# Minibinder edits against a ParE-like toxin domain

The target is a ParE-like toxin domain-containing protein from Enterobacterales.

Target sequence: MSGKLTEMMPSLHVPATTPLSLRRKAQHQVRCYQRGERNYVRLKERGTGYLKINVGLFWRLLSRDDGQSWELMLHERYNNEIRK

Starting binder sequence: SLELERRVNELVNMFIEWKFDGTVPDADLAAALGLSSSAELRAWYKRNRGQLKDPFRKIKAALNSGDSAAHDKYDRLYRARLAQIIRTLLRQQ

Predicted structure:
């Protein structure tokens, strides 16, 4: 838990070192989700609440709680997280 | 149309998962693209990957140098070219 995450909005957390333009893209994607856009994929293997949004080629937004909160991470960490 | 572009965007994301995450089997992406086999998918990718090489290299360079403006620019370019490649494939069907 000592990994540094920055809260961009109540429902979005990003690594503290995340570049500003990437933070803004992630925030935009979460807002698109909140407006009801189909910018996500539902993951069925790890539970009913796992959703994913792609941010560019290498970044992923993961929700473990059916879109109530999101964490931005690199695709390699994301792949490890969804296999746990 | 809105529905076509929504479908293209879904396929762009599925391609990215296939190519970079390894979480989409060949058969699933091939079927989604209207291709009959893994071999057809791989041939289609091989014919089109040249359009994606330059933006991909520039994205990696931007990540290595911490240049977030360049990263965003070439990420958009990669996605735009991929979208057009997929759009062309769908229109042929």
């Amino acid at each position: 838990m000592s990994g540094k995450l920055t809260e961009m909005m109540p429902s979005l957390h990003v690594p503290a070192t995340t570049p500003l333009s990437l933070r803004r893209k992630a925030q935009h994607q979460v807002r698109c989700y909140q407006r009801g856009e189909r910018n996500y994929v539902r993951l069925k293997e790890r539970g009913t609440g796992y959703l994913k949004i792609n941010v560019g080629l290498f970044w992923r937004l993961l929700s473990r709680d059916d879109g109530q909160s999101w964490e931005l991470m690199l695709h390699e960490r994301y792949n490890n997280e969804i296999r746990k | 149309s809105l529905e076509l572009e929504r479908r293209v965007n879904e396929l762009v994301n599925m391609f990215i998962e296939w190519k970079f995450d390894g979480t989409v089997p060949d058969a699933d992406l091939a079927a989604a693209l209207g291709l009959s086999s893994s071999a057809e998918l791989r041939a289609w990718y091989k014919r089109n990957r040249g359009q994606l090489k330059d933006p991909f290299r520039k994205i990696k360079a931007a990540l290595n140098s911490g240049d977030s403006a360049a990263h965003d620019k070439y990420d958009r370019l990669y996605r735009a070219r991929l979208a057009q490649i997929i759009r062309t494939l769908l229109r042929q069907q």

Nothing here is measured in a lab: every structure and outcome is a computed prediction.

Trial 1. R76E reverses a charge on the binder's helix 4, where Arg76 has no lasting contact with the target. The sequence containing R76E is predicted to bind more tightly and becomes the running best. The glutamate finds no regular partner either, and contacts elsewhere are both gained and lost. One possible reason for the gain is that a more negative helix 4 suits the target's nearby Lys25.

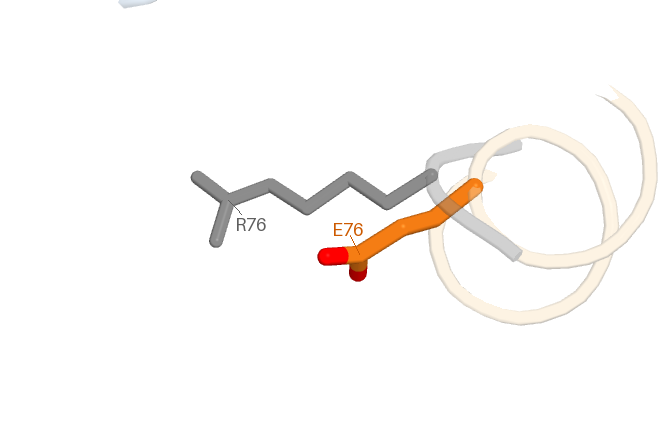
R76E, with no target residue near enough to draw; close-ups show the old side chain in gray, the new one in orange and any target residues in blue. Here and below, any dashes link polar atoms that lie close in one sampled model; the text goes by what most predictions agree on, which may be fewer bonds.

Trial 2. L11I swaps leucine for its isomer on helix 1, at a position that does not engage the target. On this prediction, binding would be about the same, so the running best stands. Ile11 also stays out of the interface, which probably explains why the swap matters so little.

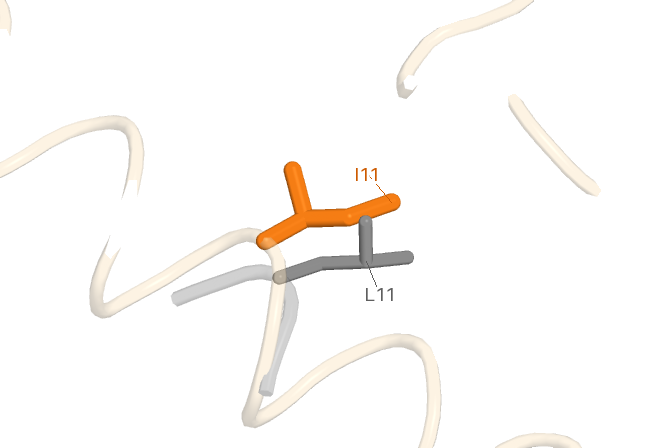
L11I, with no target residue close enough to show.

Trial 3. D21S puts serine in place of an aspartate on helix 1 that forms a salt bridge with target Arg60 and rests against target Asn79. With D21S introduced, predicted affinity falls steeply, and the edit is dropped. The variant cannot be placed reliably on the target. Serine is shorter and uncharged, so the likely cost is the pairing with Arg60.

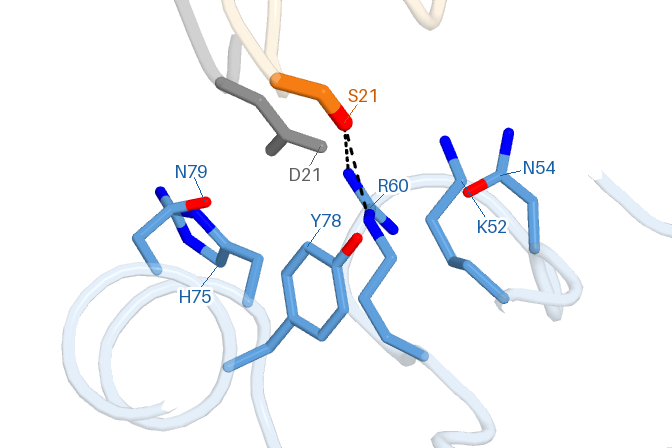
D21S among target residues including Arg60, His75 and Asn79.

Trial 4. H71M replaces a histidine on helix 4 that only grazes target Trp59. Under this variant, interaction with the target is expected to be disfavoured, so His71 stays. The methionine leans on target Leu22, and binder Ser68 gains a hydrogen bond to target Ser21. These added contacts do not explain the decline.

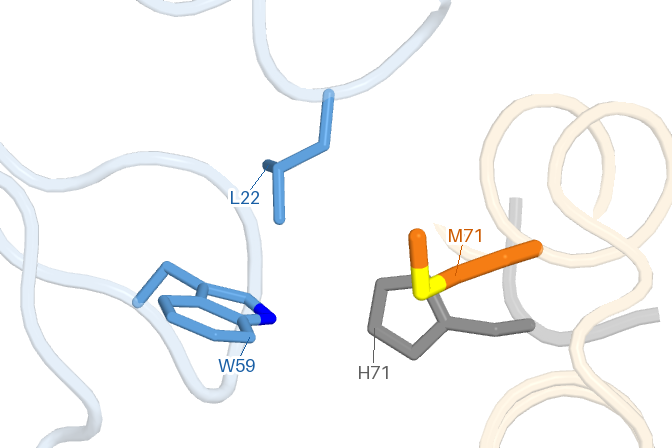
H71M beside target Leu22 and Trp59.

Trial 5. K60T shortens a lysine on helix 3 that has no consistent target partner in the running best. Under K60T, modelled affinity hardly moves, and the edit is not kept. Thr60 has no partner either, so little seems to be at stake here in this design. Elsewhere, binder Ile59 picks up target Leu57, and binder Asp75 pairs with target Lys25.

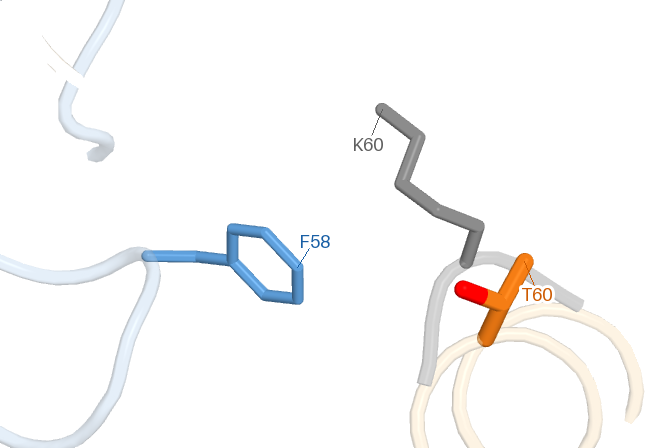
K60T near target Phe58.

Trial 6. D72Y changes an aspartate on helix 4 that hydrogen-bonds to target Ser21 and forms a salt bridge with target Lys25. The computed outcome for binding is a decline, and Asp72 is retained. Tyrosine lies against the same two residues but makes neither polar link. This patch appears to value an opposite charge more than a broad ring.

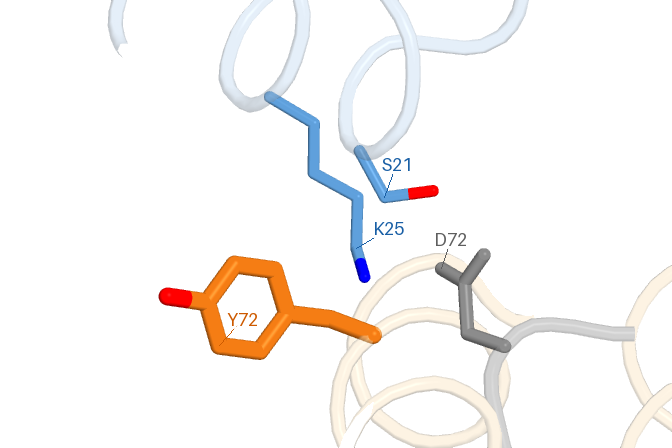
D72Y with target Ser21 and Lys25.

Trial 7. D75F brings phenylalanine to helix 4, where Asp75 sits against target Gly56 and hydrogen-bonds to the backbone of target Leu57. The sequence containing D75F is predicted to bind far more loosely and is set aside. No dependable bound arrangement emerges. A phenyl ring cannot replace that hydrogen bond, and it may be too large to fit so close to the target's main chain.

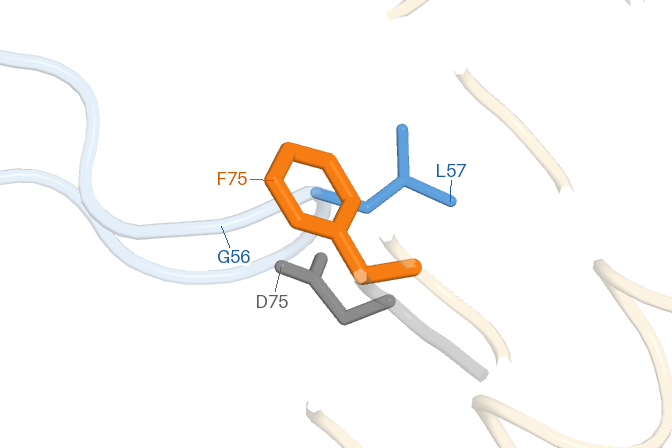
D75F next to target Gly56 and Leu57.

Trial 8. F56W enlarges an aromatic residue on helix 3 that rests on target Phe58. On this prediction, the edit would make binding much weaker, so the running best is unchanged. The binder's placement is too uncertain for new contacts to be read. The larger ring may be hard to accommodate in this particular design, but the contacts offer no firm explanation.

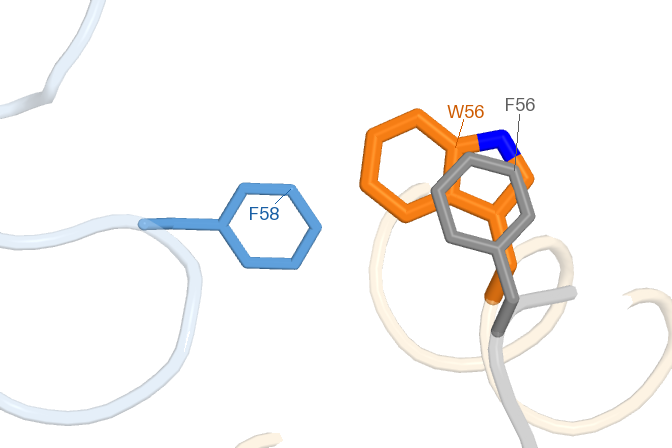
F56W beside target Phe58.

Trial 9. R79I trades arginine for isoleucine on helix 4, where Arg79 just brushes target Gly56 and Leu57. With R79I introduced, predicted affinity rises sharply, and the edit joins R76E in the running best. Ile79 itself makes only slight contact with Leu57, but binder Glu76 now forms a salt bridge with target Lys25. Removing a positive charge one helical turn away may free that glutamate to reach the target, while isoleucine is plausibly a better neighbour for the nonpolar Leu57.

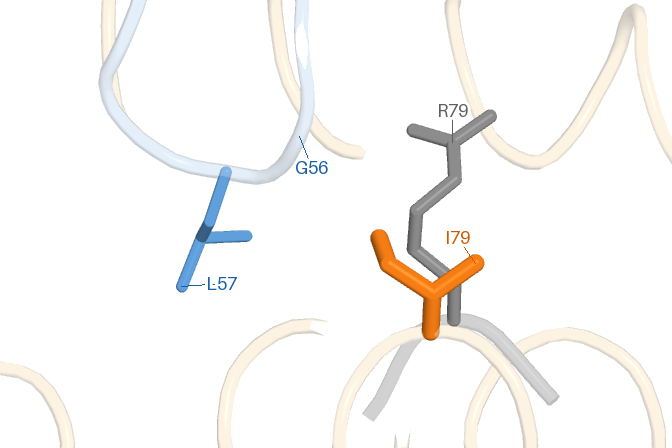
R79I with target Gly56 and Leu57.

Trial 10. E17R reverses the charge of a glutamate on helix 1 that lies along target Lys52 and forms a salt bridge with it. Under this variant, the interaction is expected to be strongly disfavoured, and the edit is discarded. The binder sits differently on the target, with Arg17 only skimming target Trp59. Turning an attraction to Lys52 into a repulsion probably unsettles the original arrangement.

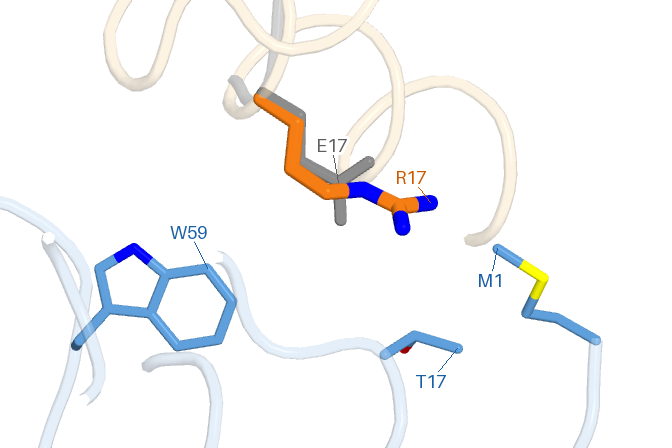
E17R, with the earlier binder overlaid on the variant's pose and target Met1, Thr17 and Trp59 drawn.

Trial 11. E17I replaces the same glutamate, the partner of target Lys52, with a branched nonpolar residue. Under E17I, computed affinity moves far downward, so the running best stands. The prediction gives no trustworthy placement for the binder. Since isoleucine brings no repelling charge, the result suggests that losing the acid is costly in itself.

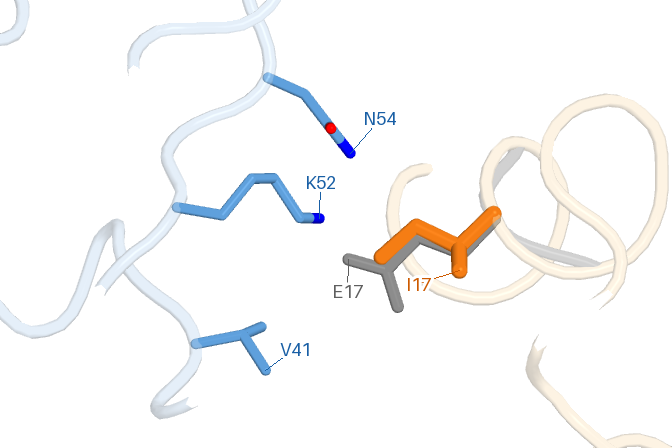
E17I overlaid on the earlier design's pose, with target Val41, Lys52 and Asn54.

Trial 12. F56W is made again, now in a binder carrying Ile79, with Phe56 still resting on target Phe58. The predicted outcome for binding is essentially no change, and Phe56 stays. Trp56 keeps the contact with Phe58, while binder Ile59 loses its own and binder Glu17 gains a hydrogen bond to target Asn54. The contrast with trial 8 suggests that the design with R79I can absorb a change that its predecessor cannot.

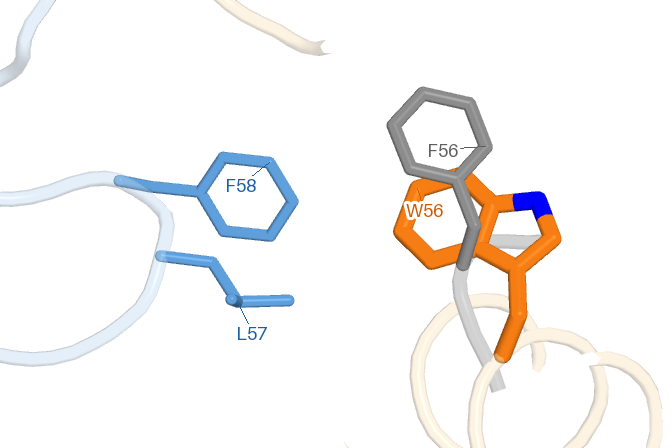
F56W with target Leu57 and Phe58.

Trial 13. K60M removes the charge from Lys60 on helix 3, which in the current running best leans on target Phe58. The sequence containing K60M is predicted to bind about as tightly as before and is not carried forward. Met60 scarcely reaches Phe58, and binder Phe56 and Ile59 lose contact with that ring. Added contacts from helix 1 to target Asn54 and His75 may offset those losses.

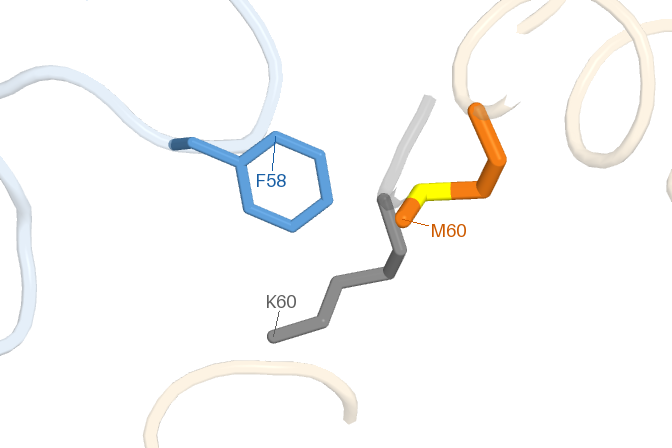
K60M near target Phe58.

Trial 14. I59A trims an isoleucine on helix 3 that presses against target Phe58. On this prediction, I59A would make binding stronger, and it enters the running best. Alanine still touches Phe58, binder Leu63 now reaches target Trp59 and Leu74, and binder Asp21 gains a hydrogen bond to target Asn79. Binder Phe20, however, loses contact with target Leu57 and Phe58. The smaller side chain may let helix 3 settle more snugly against the target.

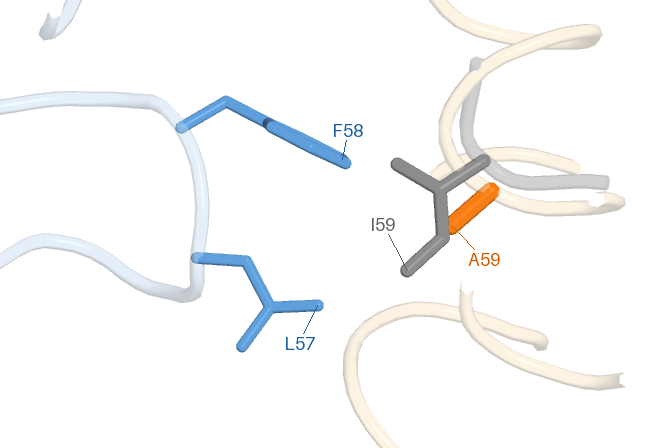
I59A beside target Leu57 and Phe58.

Trial 15. Y78A removes a ring on the binder's helix 4 that lies against target Leu57. With Y78A introduced, modelled affinity holds steady, and the tyrosine is retained. Alanine hardly reaches Leu57, but binder Phe20 and Phe56 both gain contact with it. These other rings may be covering for the missing one.

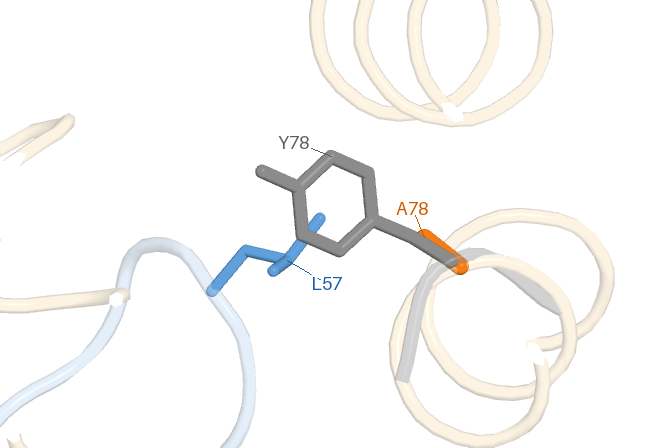
Y78A next to target Leu57.

Trial 16. K60I places isoleucine on helix 3, where Lys60 now both touches target Phe58 and forms a salt bridge with the target's Glu76. Under this variant, the interaction is predicted to be disfavoured, so Lys60 stays. Ile60 keeps the ring contact but cannot make the salt bridge. That loss is the likely cause, and it fits the neutral results of K60T and K60M, made when the lysine had no such bridge to lose.

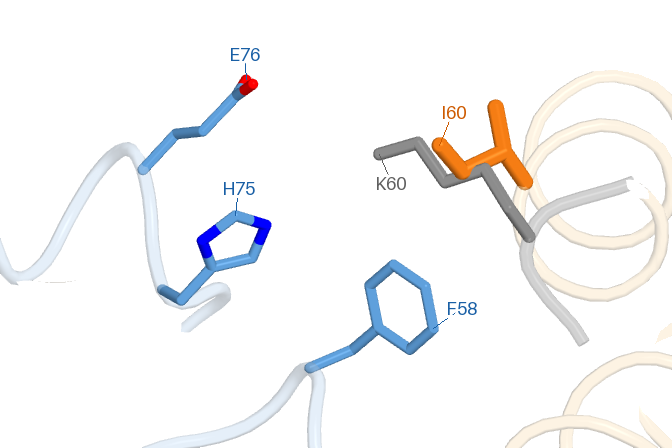
K60I with target Phe58, His75 and Glu76.

Trial 17. E17D shortens by one carbon the acid on helix 1 that lies along target Lys52 and pairs with its charge. Under E17D, predicted affinity moves upward, and the edit joins the running best. Asp17 keeps the salt bridge and adds a hydrogen bond to target Asn54, although binder Asn13 loses a backbone hydrogen bond with that residue. Binder Phe20 also regains target Leu57. Unlike arginine or isoleucine, aspartate preserves the negative charge, and its shorter reach seems to suit both partners.

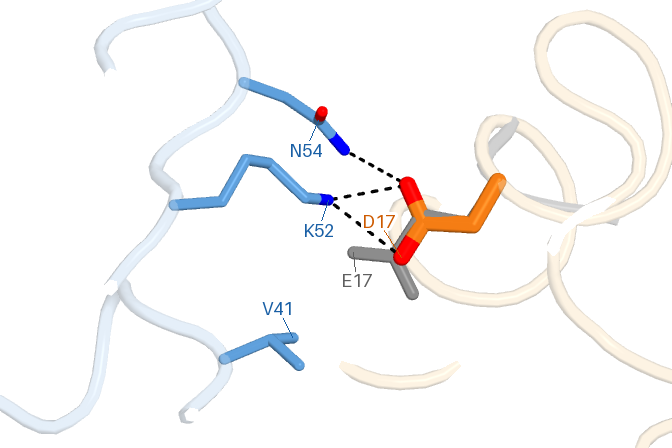
E17D with target Val41, Lys52 and Asn54.

Trial 18. H71Y puts a larger ring on helix 4, where His71 now sits against target Phe58. The computed outcome for binding is no real change, leaving the running best in place. Tyr71 touches both target Phe58 and Trp59, but binder Ala59 loses Phe58 and binder Asp75 no longer rests on target Gly56. The gain and the losses may simply cancel.

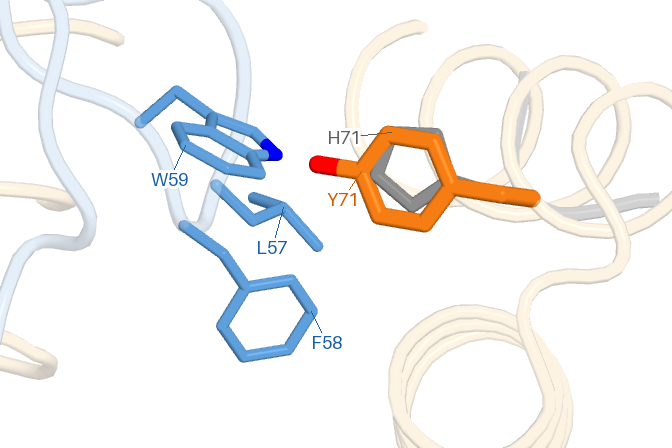
H71Y among target Leu57, Phe58 and Trp59.

The best design overall carries E17D, I59A, R76E and R79I. It is predicted to bind far better than the starting design, and its interface is modelled with confidence.

Final binder sequence: SLELERRVNELVNMFIDWKFDGTVPDADLAAALGLSSSAELRAWYKRNRGQLKDPFRKAKAALNSGDSAAHDKYDELYIARLAQIIRTLLRQQ

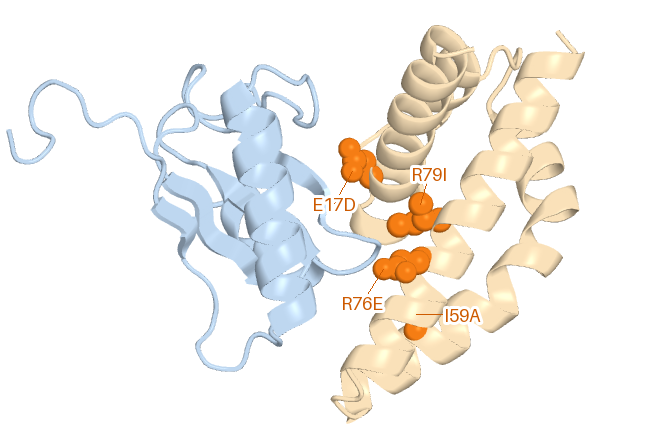
The whole final complex, with the target in pale blue, the binder in pale orange and the side chains that differ from the start as orange spheres.

Against this target, the predictions favour a binder that surrounds target Leu57 and Phe58 with largely nonpolar side chains. Binder Ile16, Phe20, Phe56, Ala59, Leu63 and Ile79 supply much of that surface, although positions 16, 20 and 63 are not varied here. Fit seems to count for more than bulk: alanine outranks isoleucine at 59, isoleucine outranks arginine at 79, and the ring at 78 appears dispensable.

Around that patch, the predictions favour acids on the binder. Asp17 meets target Lys52 and Asn54, Asp21 meets target Arg60, Asp72 and Glu76 share target Lys25, and Asp75 holds the backbone of target Leu57. Binder Lys60 appears worth keeping once it reaches the target's Glu76. The predictions argue most clearly against giving up the acids at binder positions 17, 21, 72 and 75. They also disfavour methionine at 71, and tryptophan at 56 is neutral at best.